# Reshaping a minibinder against a DUF2116 zinc-ribbon protein

The binder covered a largely helical surface on a DUF2116 family Zn-ribbon domain-containing protein from Bacteroidota. On this surface, leucine, isoleucine and phenylalanine side chains lay among charged and polar ones, and the 77-residue minibinder met them mainly with its strands. All structures and binding outcomes here came from computational prediction, and none was measured experimentally.

Target sequence: MSNERKCLECGDTLRGRADQKFCGVHCRSSYNNKRLSATNNTIRRINRILRKNQLILSHLNPKGKTTVSKTELNFQGFHFGYQTHVQTTRQGRVYHFIYDQGYSLVDADKVMLVHKQE

Starting binder: SYRRLREVKAIIKRYGGELRPEYPDDDGNTIMFIKVSKRNAKRLMRALERKGAEIKQTMELKDYVLIKIRIRRRHHQ

Predicted complex (target, then binder):
Amino acid sequence: MSNERKCLECGDTLRGRADQKFCGVHCRSSYNNKRLSATNNTIRRINRILRKNQLILSHLNPKGKTTVSKTELNFQGFHFGYQTHVQTTRQGRVYHFIYDQGYSLVDADKVMLVHKQE
Amino acid sequence: SYRRLREVKAIIKRYGGELRPEYPDDDGNTIMFIKVSKRNAKRLMRALERKGAEIKQTMELKDYVLIKIRIRRRHHQ
Repeated sequence: MSNERKCLECGDTLRGRADQKFCGVHCRSSYNNKRLSATNNTIRRINRILRKNQLILSHLNPKGKTTVSKTELNFQGFHFGYQTHVQTTRQGRVYHFIYDQGYSLVDADKVMLVHKQE
Repeated sequence: SYRRLREVKAIIKRYGGELRPEYPDDDGNTIMFIKVSKRNAKRLMRALERKGAEIKQTMELKDYVLIKIRIRRRHHQ
């Protein structure tokens, strides 16, 4: 009797196999549902921010390439730090993408917007 | 609603405003951004307020003003 093993959901002492984590199906389902709900909430929050960022860039860049101020992006609620992926060119230029809409910081207040069609 | 949103956009165009991004806030109200000349900014804001839009924030730049407005979704409770 070296170590008390407890159900991860309710805390009751477990008496089964060493790999048992729950006292029954109800506790296992409840624990898993709580974890999935919290994760799903986080995913939804981040997706809302990404959707807003993409919408802002697409409104400002209808022709597929333009330059805007970082100040104006901030005023309009753009979240610099939420992106789907990053691409770096051979010359070292970094493009930040939110789905099909990208940007590159050209200088302290100048942002180049690009649209990736493929 | 759509009727008031259309009327707001018509006012913006009448005062030479340029429509910028538009998106919902967390409560479903419409947030809208407008670029307009400094000369027309106060008149535009007064006209928007008369139509029921809330002026949330302004930013005066060298040659123009940026305006953030909110158009509330109608609530009966």

In the starting model, the binder's first strand supplied Arg20, which formed a salt bridge with target Glu72, and Pro21 and Tyr23, which lay along the target stretch from Lys52 to Leu60 and also reached Gln76. Binder Phe33, Gln57, Met59, Leu66 and Lys68 gathered around target Phe75. From a loop, binder Asp26 paired with target Arg48.

Each variant was made from, and compared with, the template: the highest-ranking design at that point, initially the starting binder. Changes are always to the binder.

## 1. Phenylalanine at 66

Phenylalanine in place of Leu66 ranked far lower than the template. The leucine, on the fourth strand, had rested against target Glu72 and Phe75, and the variant could not be placed reliably on the target. A rigid benzene ring may have been too bulky for that space.

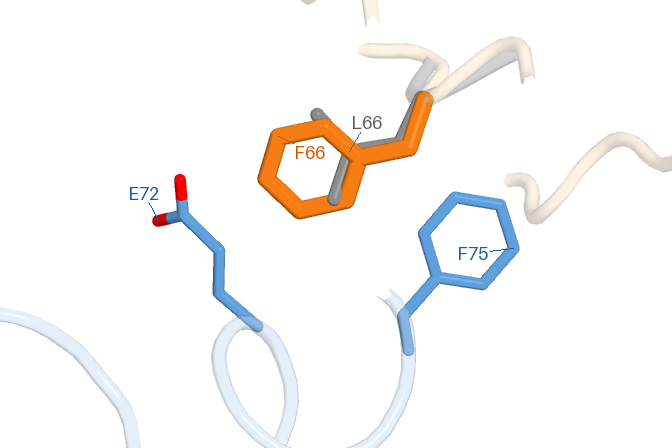
Phenylalanine in place of binder Leu66 near target Glu72 and Phe75, with the old side chain gray, the new one orange and target residues blue. Dashes in these pictures mark polar contacts in a single prediction; a bond that most other predictions lack is treated as absent in the text.

## 2. Tyrosine at 66

Tyrosine in place of Leu66 was predicted to impair binding severely. Again no dependable complex emerged. Its hydroxyl could in principle have bonded to target Glu72, but the shared result with phenylalanine suggested that the large ring was the difficulty.

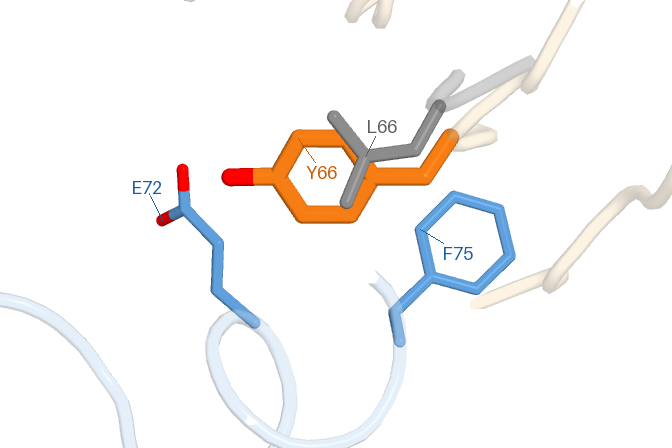
Tyrosine in place of binder Leu66, with target Glu72 and Phe75.

## 3. Glutamine at 59 and glycine at 68

With glutamine in place of Met59 and glycine in place of Lys68, the variant ranked much lower. The methionine had touched target Thr71 and Phe75, and the lysine had also lain against Phe75. The binding arrangement now became uncertain. Both changes removed nonpolar surface from around the target's ring, and glycine can also loosen a strand, so either could have been responsible.

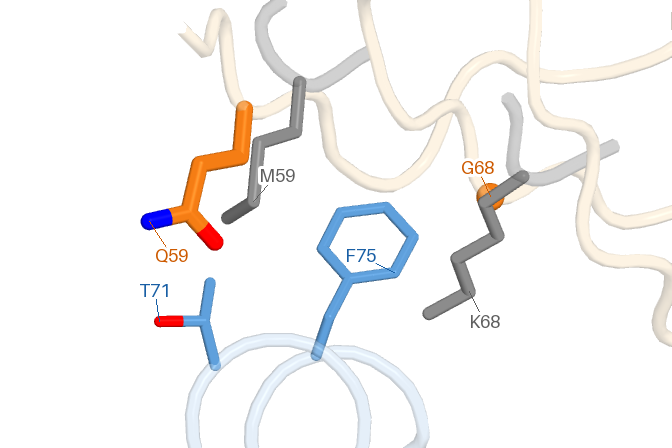
Glutamine in place of binder Met59 and glycine in place of Lys68, with target Thr71 and Phe75.

## 4. Tryptophan at 26 and arginine at 33

Tryptophan in place of Asp26, together with arginine in place of Phe33, was predicted to impair binding greatly. The model found no convincing fit. One change removed the charge that had paired with target Arg48, while the other put a charge where a second-strand ring had met target Phe75 and Gln76. Their effects could not be separated.

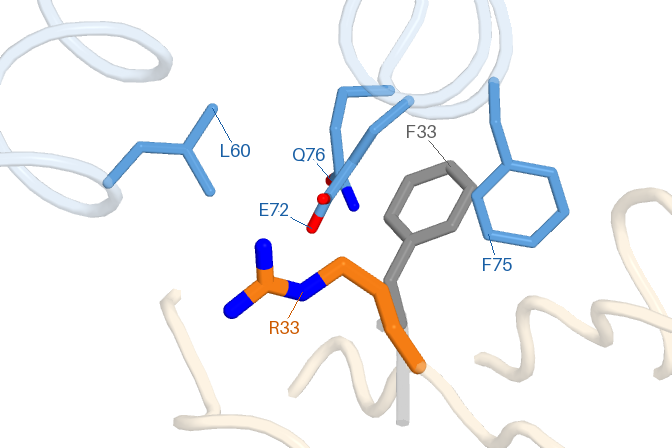
Arginine in place of binder Phe33, with target Leu60, Glu72, Phe75 and Gln76.

## 5. Glutamine at 26

On its own, glutamine in place of Asp26 ranked far lower. A neutral amide could not reproduce the salt bridge to target Arg48, and the binder's position was no longer well defined. The starting design, at least, appeared to depend on that charge pair.

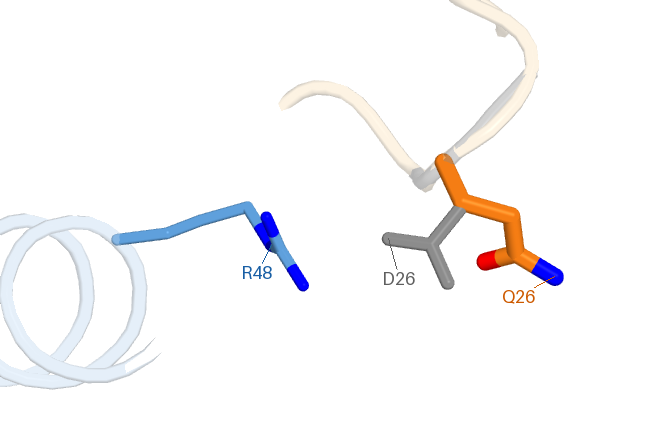
Glutamine in place of binder Asp26 near target Arg48, with the variant laid onto the earlier design's pose.

## 6. Phenylalanine at 23 and leucine at 59

Phenylalanine in place of Tyr23 and leucine in place of Met59 were together predicted to improve binding, and this variant became the template. Phe23 stayed against target Lys52 and Ile56 but gave up Leu55 and, having no hydroxyl, the hydrogen bond to the target's Gln76 backbone. Leu59 kept the methionine's contacts with target Thr71 and Phe75.

Elsewhere, binder Arg20 gained a hydrogen bond to target Gln76, Tyr64 gained one to target Glu72, and Leu61 settled against that glutamate. Binder Pro21 drew away from target Ile56, Leu60 and Gln76. The gain may have come from this overall reseating, and neither change could be credited alone.

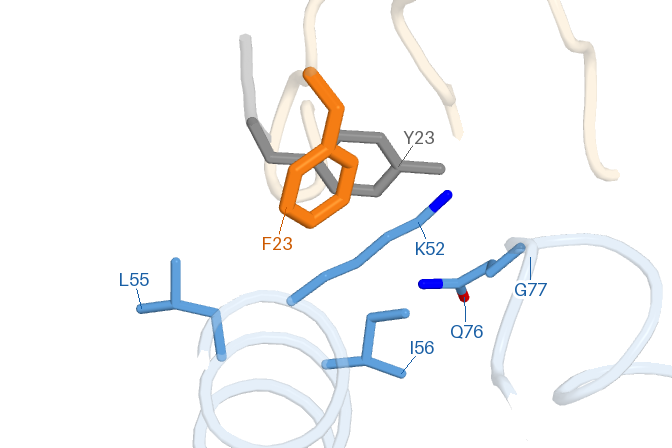
Phenylalanine in place of binder Tyr23, with target Lys52, Leu55, Ile56, Gln76 and Gly77.

## 7. Leucine at 23 and aspartate at 61

The variant with leucine in place of Phe23 and aspartate in place of Leu61 ranked far below the new template. Leu23 reached only target Leu55, where the ring had covered Lys52 and Ile56. In its loop, Asp61 lost the leucine's contact with target Glu72 and merely grazed Thr71.

The hydrogen bonds newly made by binder Arg20 and Tyr64 disappeared, as did the contact between binder Leu59 and target Thr71. Arg20 met target Leu60, and Pro21 returned to target Gln76, without making up the loss. Reduced coverage at 23 and repulsion between Asp61 and the target glutamate were both plausible causes.

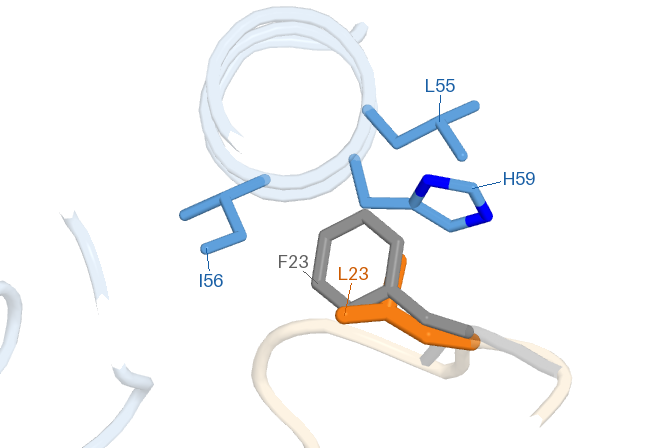
Leucine in place of binder Phe23 near target Leu55, Ile56 and His59, with the old binder laid onto the new pose.

## 8. Isoleucine at 21 and tyrosine at 23

Combining isoleucine in place of Pro21 with tyrosine in place of Phe23 was predicted to impair binding sharply. In the template, the proline had lain against target Leu55 and His59 and the ring against Lys52 and Ile56, but the variant gave no trustworthy complex. Tyrosine had fitted in the starting binder, so suspicion fell on crowding by the branched isoleucine, though that change was not tested alone.

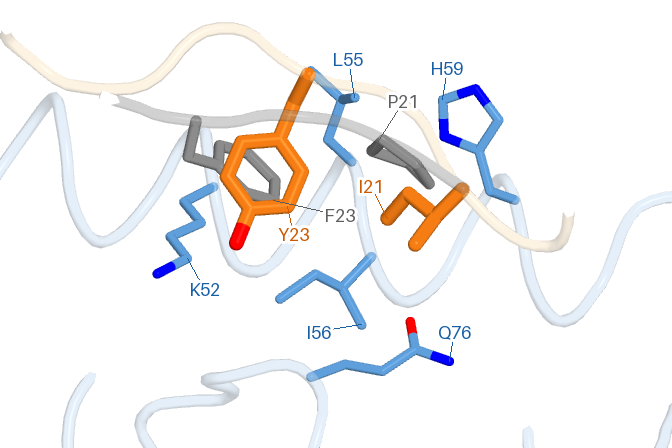
Isoleucine in place of binder Pro21 and tyrosine in place of Phe23, with target Lys52, Leu55, Ile56, His59 and Gln76.

## 9. Serine at 21

Serine in place of Pro21 ranked higher and was carried forward in the template. It left target Leu55, stayed against His59 and added a hydrogen bond to Gln76. Next door, the backbone of binder Glu22 formed a hydrogen bond with target His59. A small residue that could donate hydrogen bonds, as proline cannot, probably suited this polar spot.

Binder Arg20 exchanged its hydrogen bond to target Gln76 for contact with Leu60. Binder Leu61 moved from target Glu72 to Thr71, which binder Leu59 no longer touched.

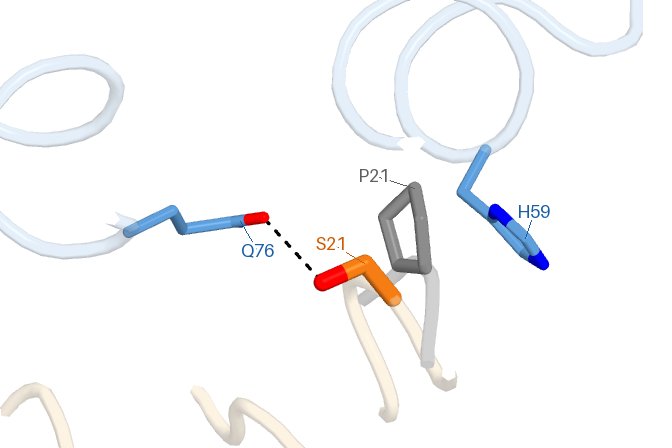
Serine in place of binder Pro21 near target His59 and Gln76, with the old binder laid onto the new pose.

## 10. Valine at 20 and lysine at 59

Valine in place of Arg20, paired with lysine in place of Leu59, ranked much lower. The arginine had lain against target Leu60 while bridging to Glu72, and the leucine had bordered target Phae75's ring. The variant had no well-supported placement. Valine lacked arginine's reach and charge, and lysine brought a charge to a nonpolar contact, so either might have done the damage.

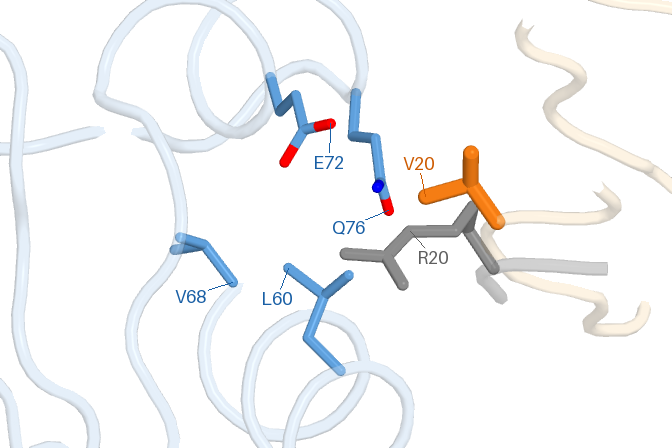
Valine in place of binder Arg20, with target Leu60, Val68, Glu72 and Gln76.

## 11. Glutamine at 26 and tyrosine at 67

With glutamine in place of Asp26 and tyrosine in place of Ile67, the ranking was about the same, and the template was kept. Gln26 made no consistent target contact, and Tyr67 only brushed target Phe75, as the isoleucine had. Binder Arg20 drew closer against target Glu72, and Phe23 reached target His59.

The same glutamine had been very costly in variant 5. In this template, however, Asp26 was hardly in contact with target Arg48, so there may have been little to lose. Compensation by the tyrosine could not be excluded.

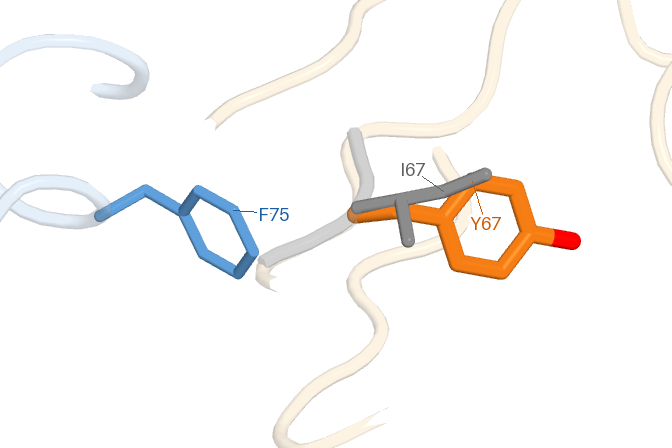
Tyrosine in place of binder Ile67, with target Phe75.

## 12. Methionine at 20

Methionine in place of Arg20 was predicted to impair binding greatly. It lay against target Glu72 and Gln76, but lost both the salt bridge and the contact with Leu60. Binder Lys35 paired with the glutamate instead, without rescuing the design. A long, flexible side chain was apparently not enough, and the position of the positive charge seemed to matter.

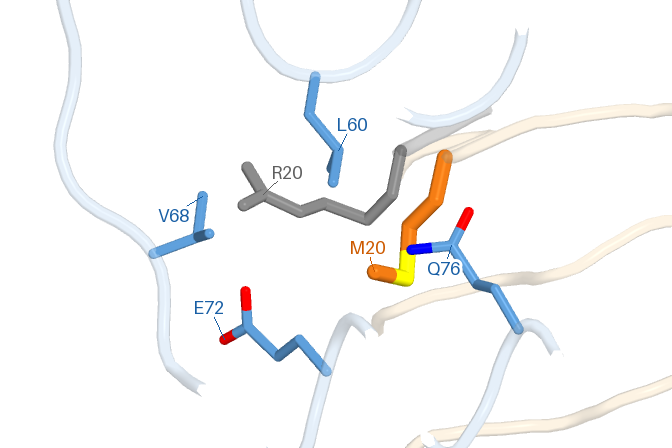
Methionine in place of binder Arg20, with target Leu60, Val68, Glu72 and Gln76.

## 13. Tryptophan at 26 and histidine at 66

Tryptophan in place of Asp26 and histidine in place of Leu66 gave a variant that ranked lower. Trp26 leaned against target Arg48, and His66 kept the leucine's contacts with target Glu72 and Phe75, so the contacts did not explain the decline. Histidine is more polar than leucine and may have been a poorer neighbor for the target's ring, but the tryptophan could also have contributed.

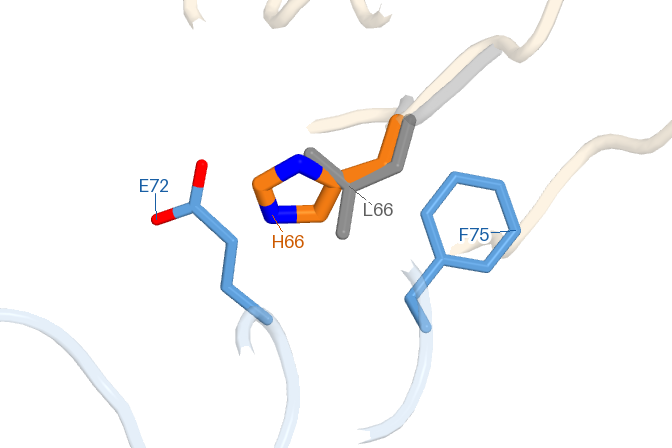
Histidine in place of binder Leu66, with target Glu72 and Phe75.

## 14. Alanine at 22

Alanine in place of Glu22 left predicted binding essentially unchanged, and the template kept its glutamate. The hydrogen bond to target His59 survived because it came from the binder's backbone. The side chain itself appeared to contribute little.

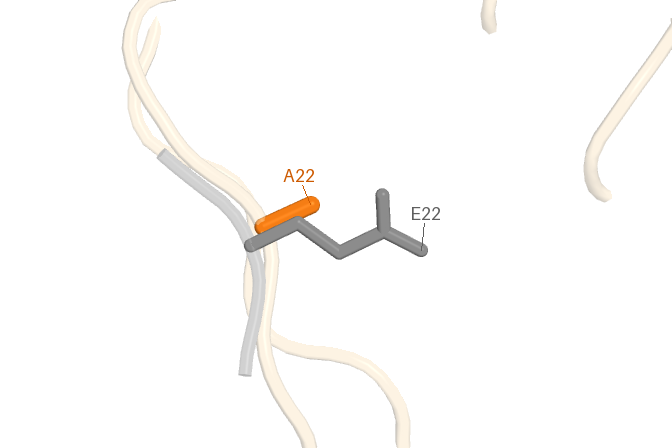
Alanine in place of binder Glu22, with no target residue close enough to be drawn.

## 15. Tyrosine at 23 and lysine at 67

A variant with tyrosine in place of Phe23 and lysine in place of Ile67 ranked higher, and it became the template. Tyr23 kept the ring's contacts with target Lys52, Leu55 and Ile56, and restored the hydrogen bond to the target's Gln76 backbone. Lys67 remained at the fringe of target Phe75. The bond from the binder's Glu22 backbone to target His59 was lost, along with the contact between binder Leu61 and target Thr71.

The hydroxyl's bond was the most visible gain, but an indirect benefit from the lysine remained possible.

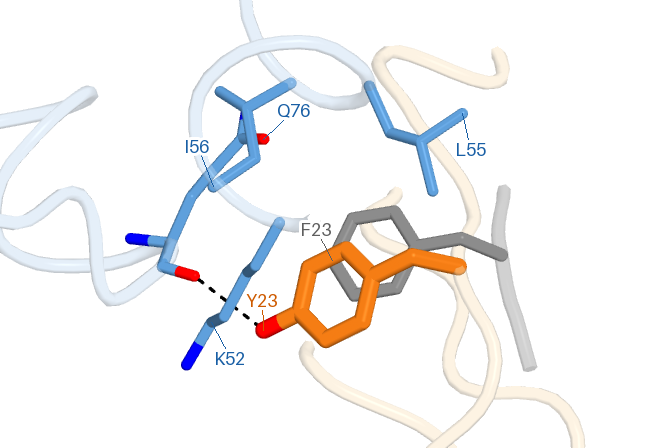
Tyrosine in place of binder Phe23, with target Lys52, Leu55, Ile56 and Gln76.

## 16. Isoleucine at 20

Isoleucine in place of Arg20 ranked far lower. The model could no longer settle on a complex. Isoleucine might have suited target Leu60 chemically, but offered nothing to the charge of Glu72. Taken with the valine and methionine variants, this pointed to a need for arginine's combination of length and charge.

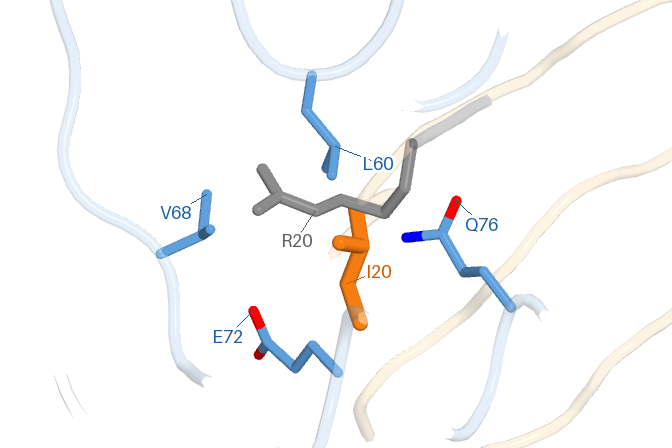
Isoleucine in place of binder Arg20, with target Leu60, Val68, Glu72 and Gln76.

## 17. Leucine at 21 and histidine at 33

Leucine in place of Ser21, alongside histidine in place of Phe33, was predicted to impair binding severely. No reliable arrangement remained. Leucine added bulk near target His59 and could not make serine's side-chain hydrogen bond to Gln76, while histidine presented a smaller, more polar ring to target Phe75 and Gln76. Either could have accounted for the drop.

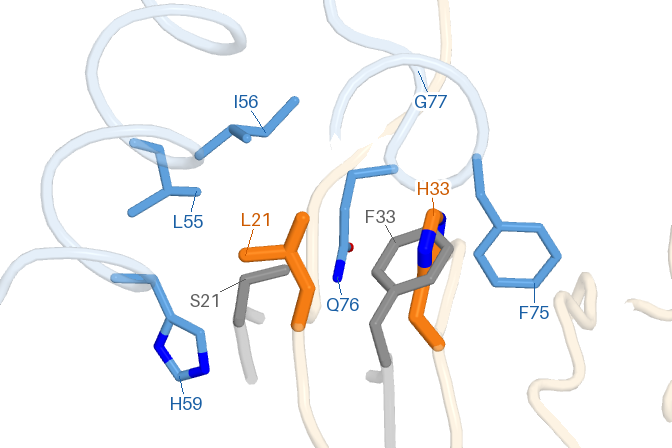
Leucine in place of binder Ser21 and histidine in place of Phe33, with target Leu55, Ile56, His59, Phe75, Gln76 and Gly77.

## 18. Leucine at 33

Leucine in place of Phe33 ranked much lower than the template. Although the position stayed hydrophobic, the binder's placement became doubtful. This single change suggested that the broad, flat face of phenylalanine was needed against target Phe75 and Gln76, in keeping with the arginine and histidine variants.

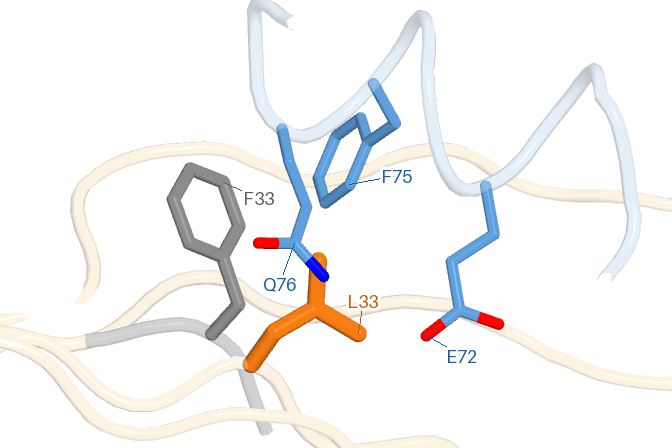
Leucine in place of binder Phe33, with target Glu72, Phe75 and Gln76.

## 19. Isoleucine at 67 and aspartate at 68

Isoleucine in place of Lys67 and aspartate in place of Lys68 were together predicted to impair binding greatly. The variant yielded no credible complex. Position 67 had been peripheral and had held isoleucine in earlier templates, whereas Lys68 had lain directly against target Phe75. The short, negative aspartate was therefore the likelier cause, although it was not isolated.

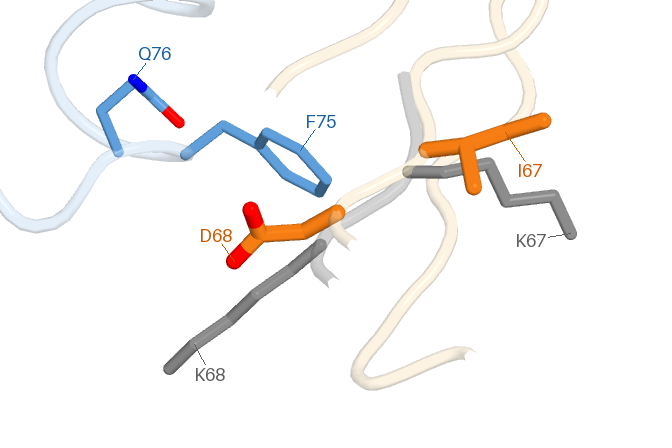
Isoleucine in place of binder Lys67 and aspartate in place of Lys68, with target Phe75 and Gln76.

## The final design and what the target wanted

Variant 15 was the best design overall. It ranked far higher than the starting binder, and its interface was predicted with confidence. It carried serine in place of Pro21, leucine in place of Met59 and lysine in place of Ile67, while position 23 had returned to tyrosine.

Final binder: SYRRLREVKAIIKRYGGELRSEYPDDDGNTIMFIKVSKRNAKRLMRALERKGAEIKQTLELKDYVLKKIRIRRRHHQ

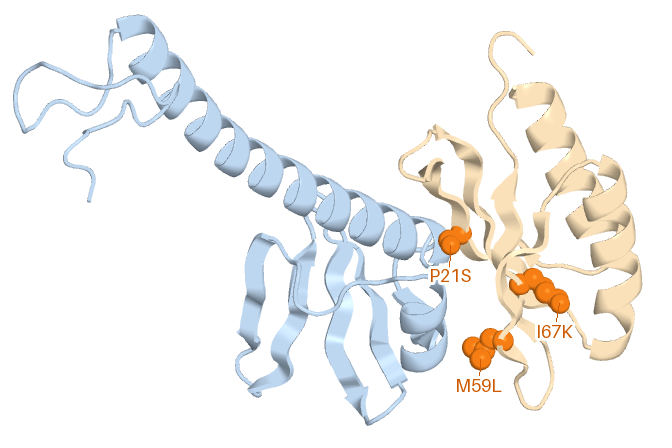
The whole final complex, with the target pale blue, the binder pale orange and side chains that differ from the start shown as orange spheres.

Around target Phe75, the predictions favored a close-fitting group of binder side chains: Phe33, Gln57, Leu59, Leu66 and Lys68. Single changes supported phenylalanine over leucine at 33, and leucine over phenylalanine or tyrosine at 66. Paired changes hinted that 59 should stay nonpolar and 68 long. Gln57 was never varied.

On the binder's first strand, the predictions favored arginine at 20, spanning target Leu60 and Glu72, and a small polar serine at 21, beside target His59 and bonded to Gln76. Position 23 was best served by an aromatic ring along target Lys52, Leu55 and Ile56, with tyrosine also reaching the Gln76 backbone. Binder Asp26 paired with target Arg48 in the final model and was the safer choice, though its importance seemed to depend on the template. Binder positions 22 and 67 appeared more permissive.

The predictions argued most clearly against nonpolar replacements for binder Arg20, loss of the ring at 33 and large rings at 66. On the weaker evidence of paired changes, they also disfavored bulky hydrophobic residues at 21, glycine or aspartate at 68, and an acidic residue at 61 near target Glu72.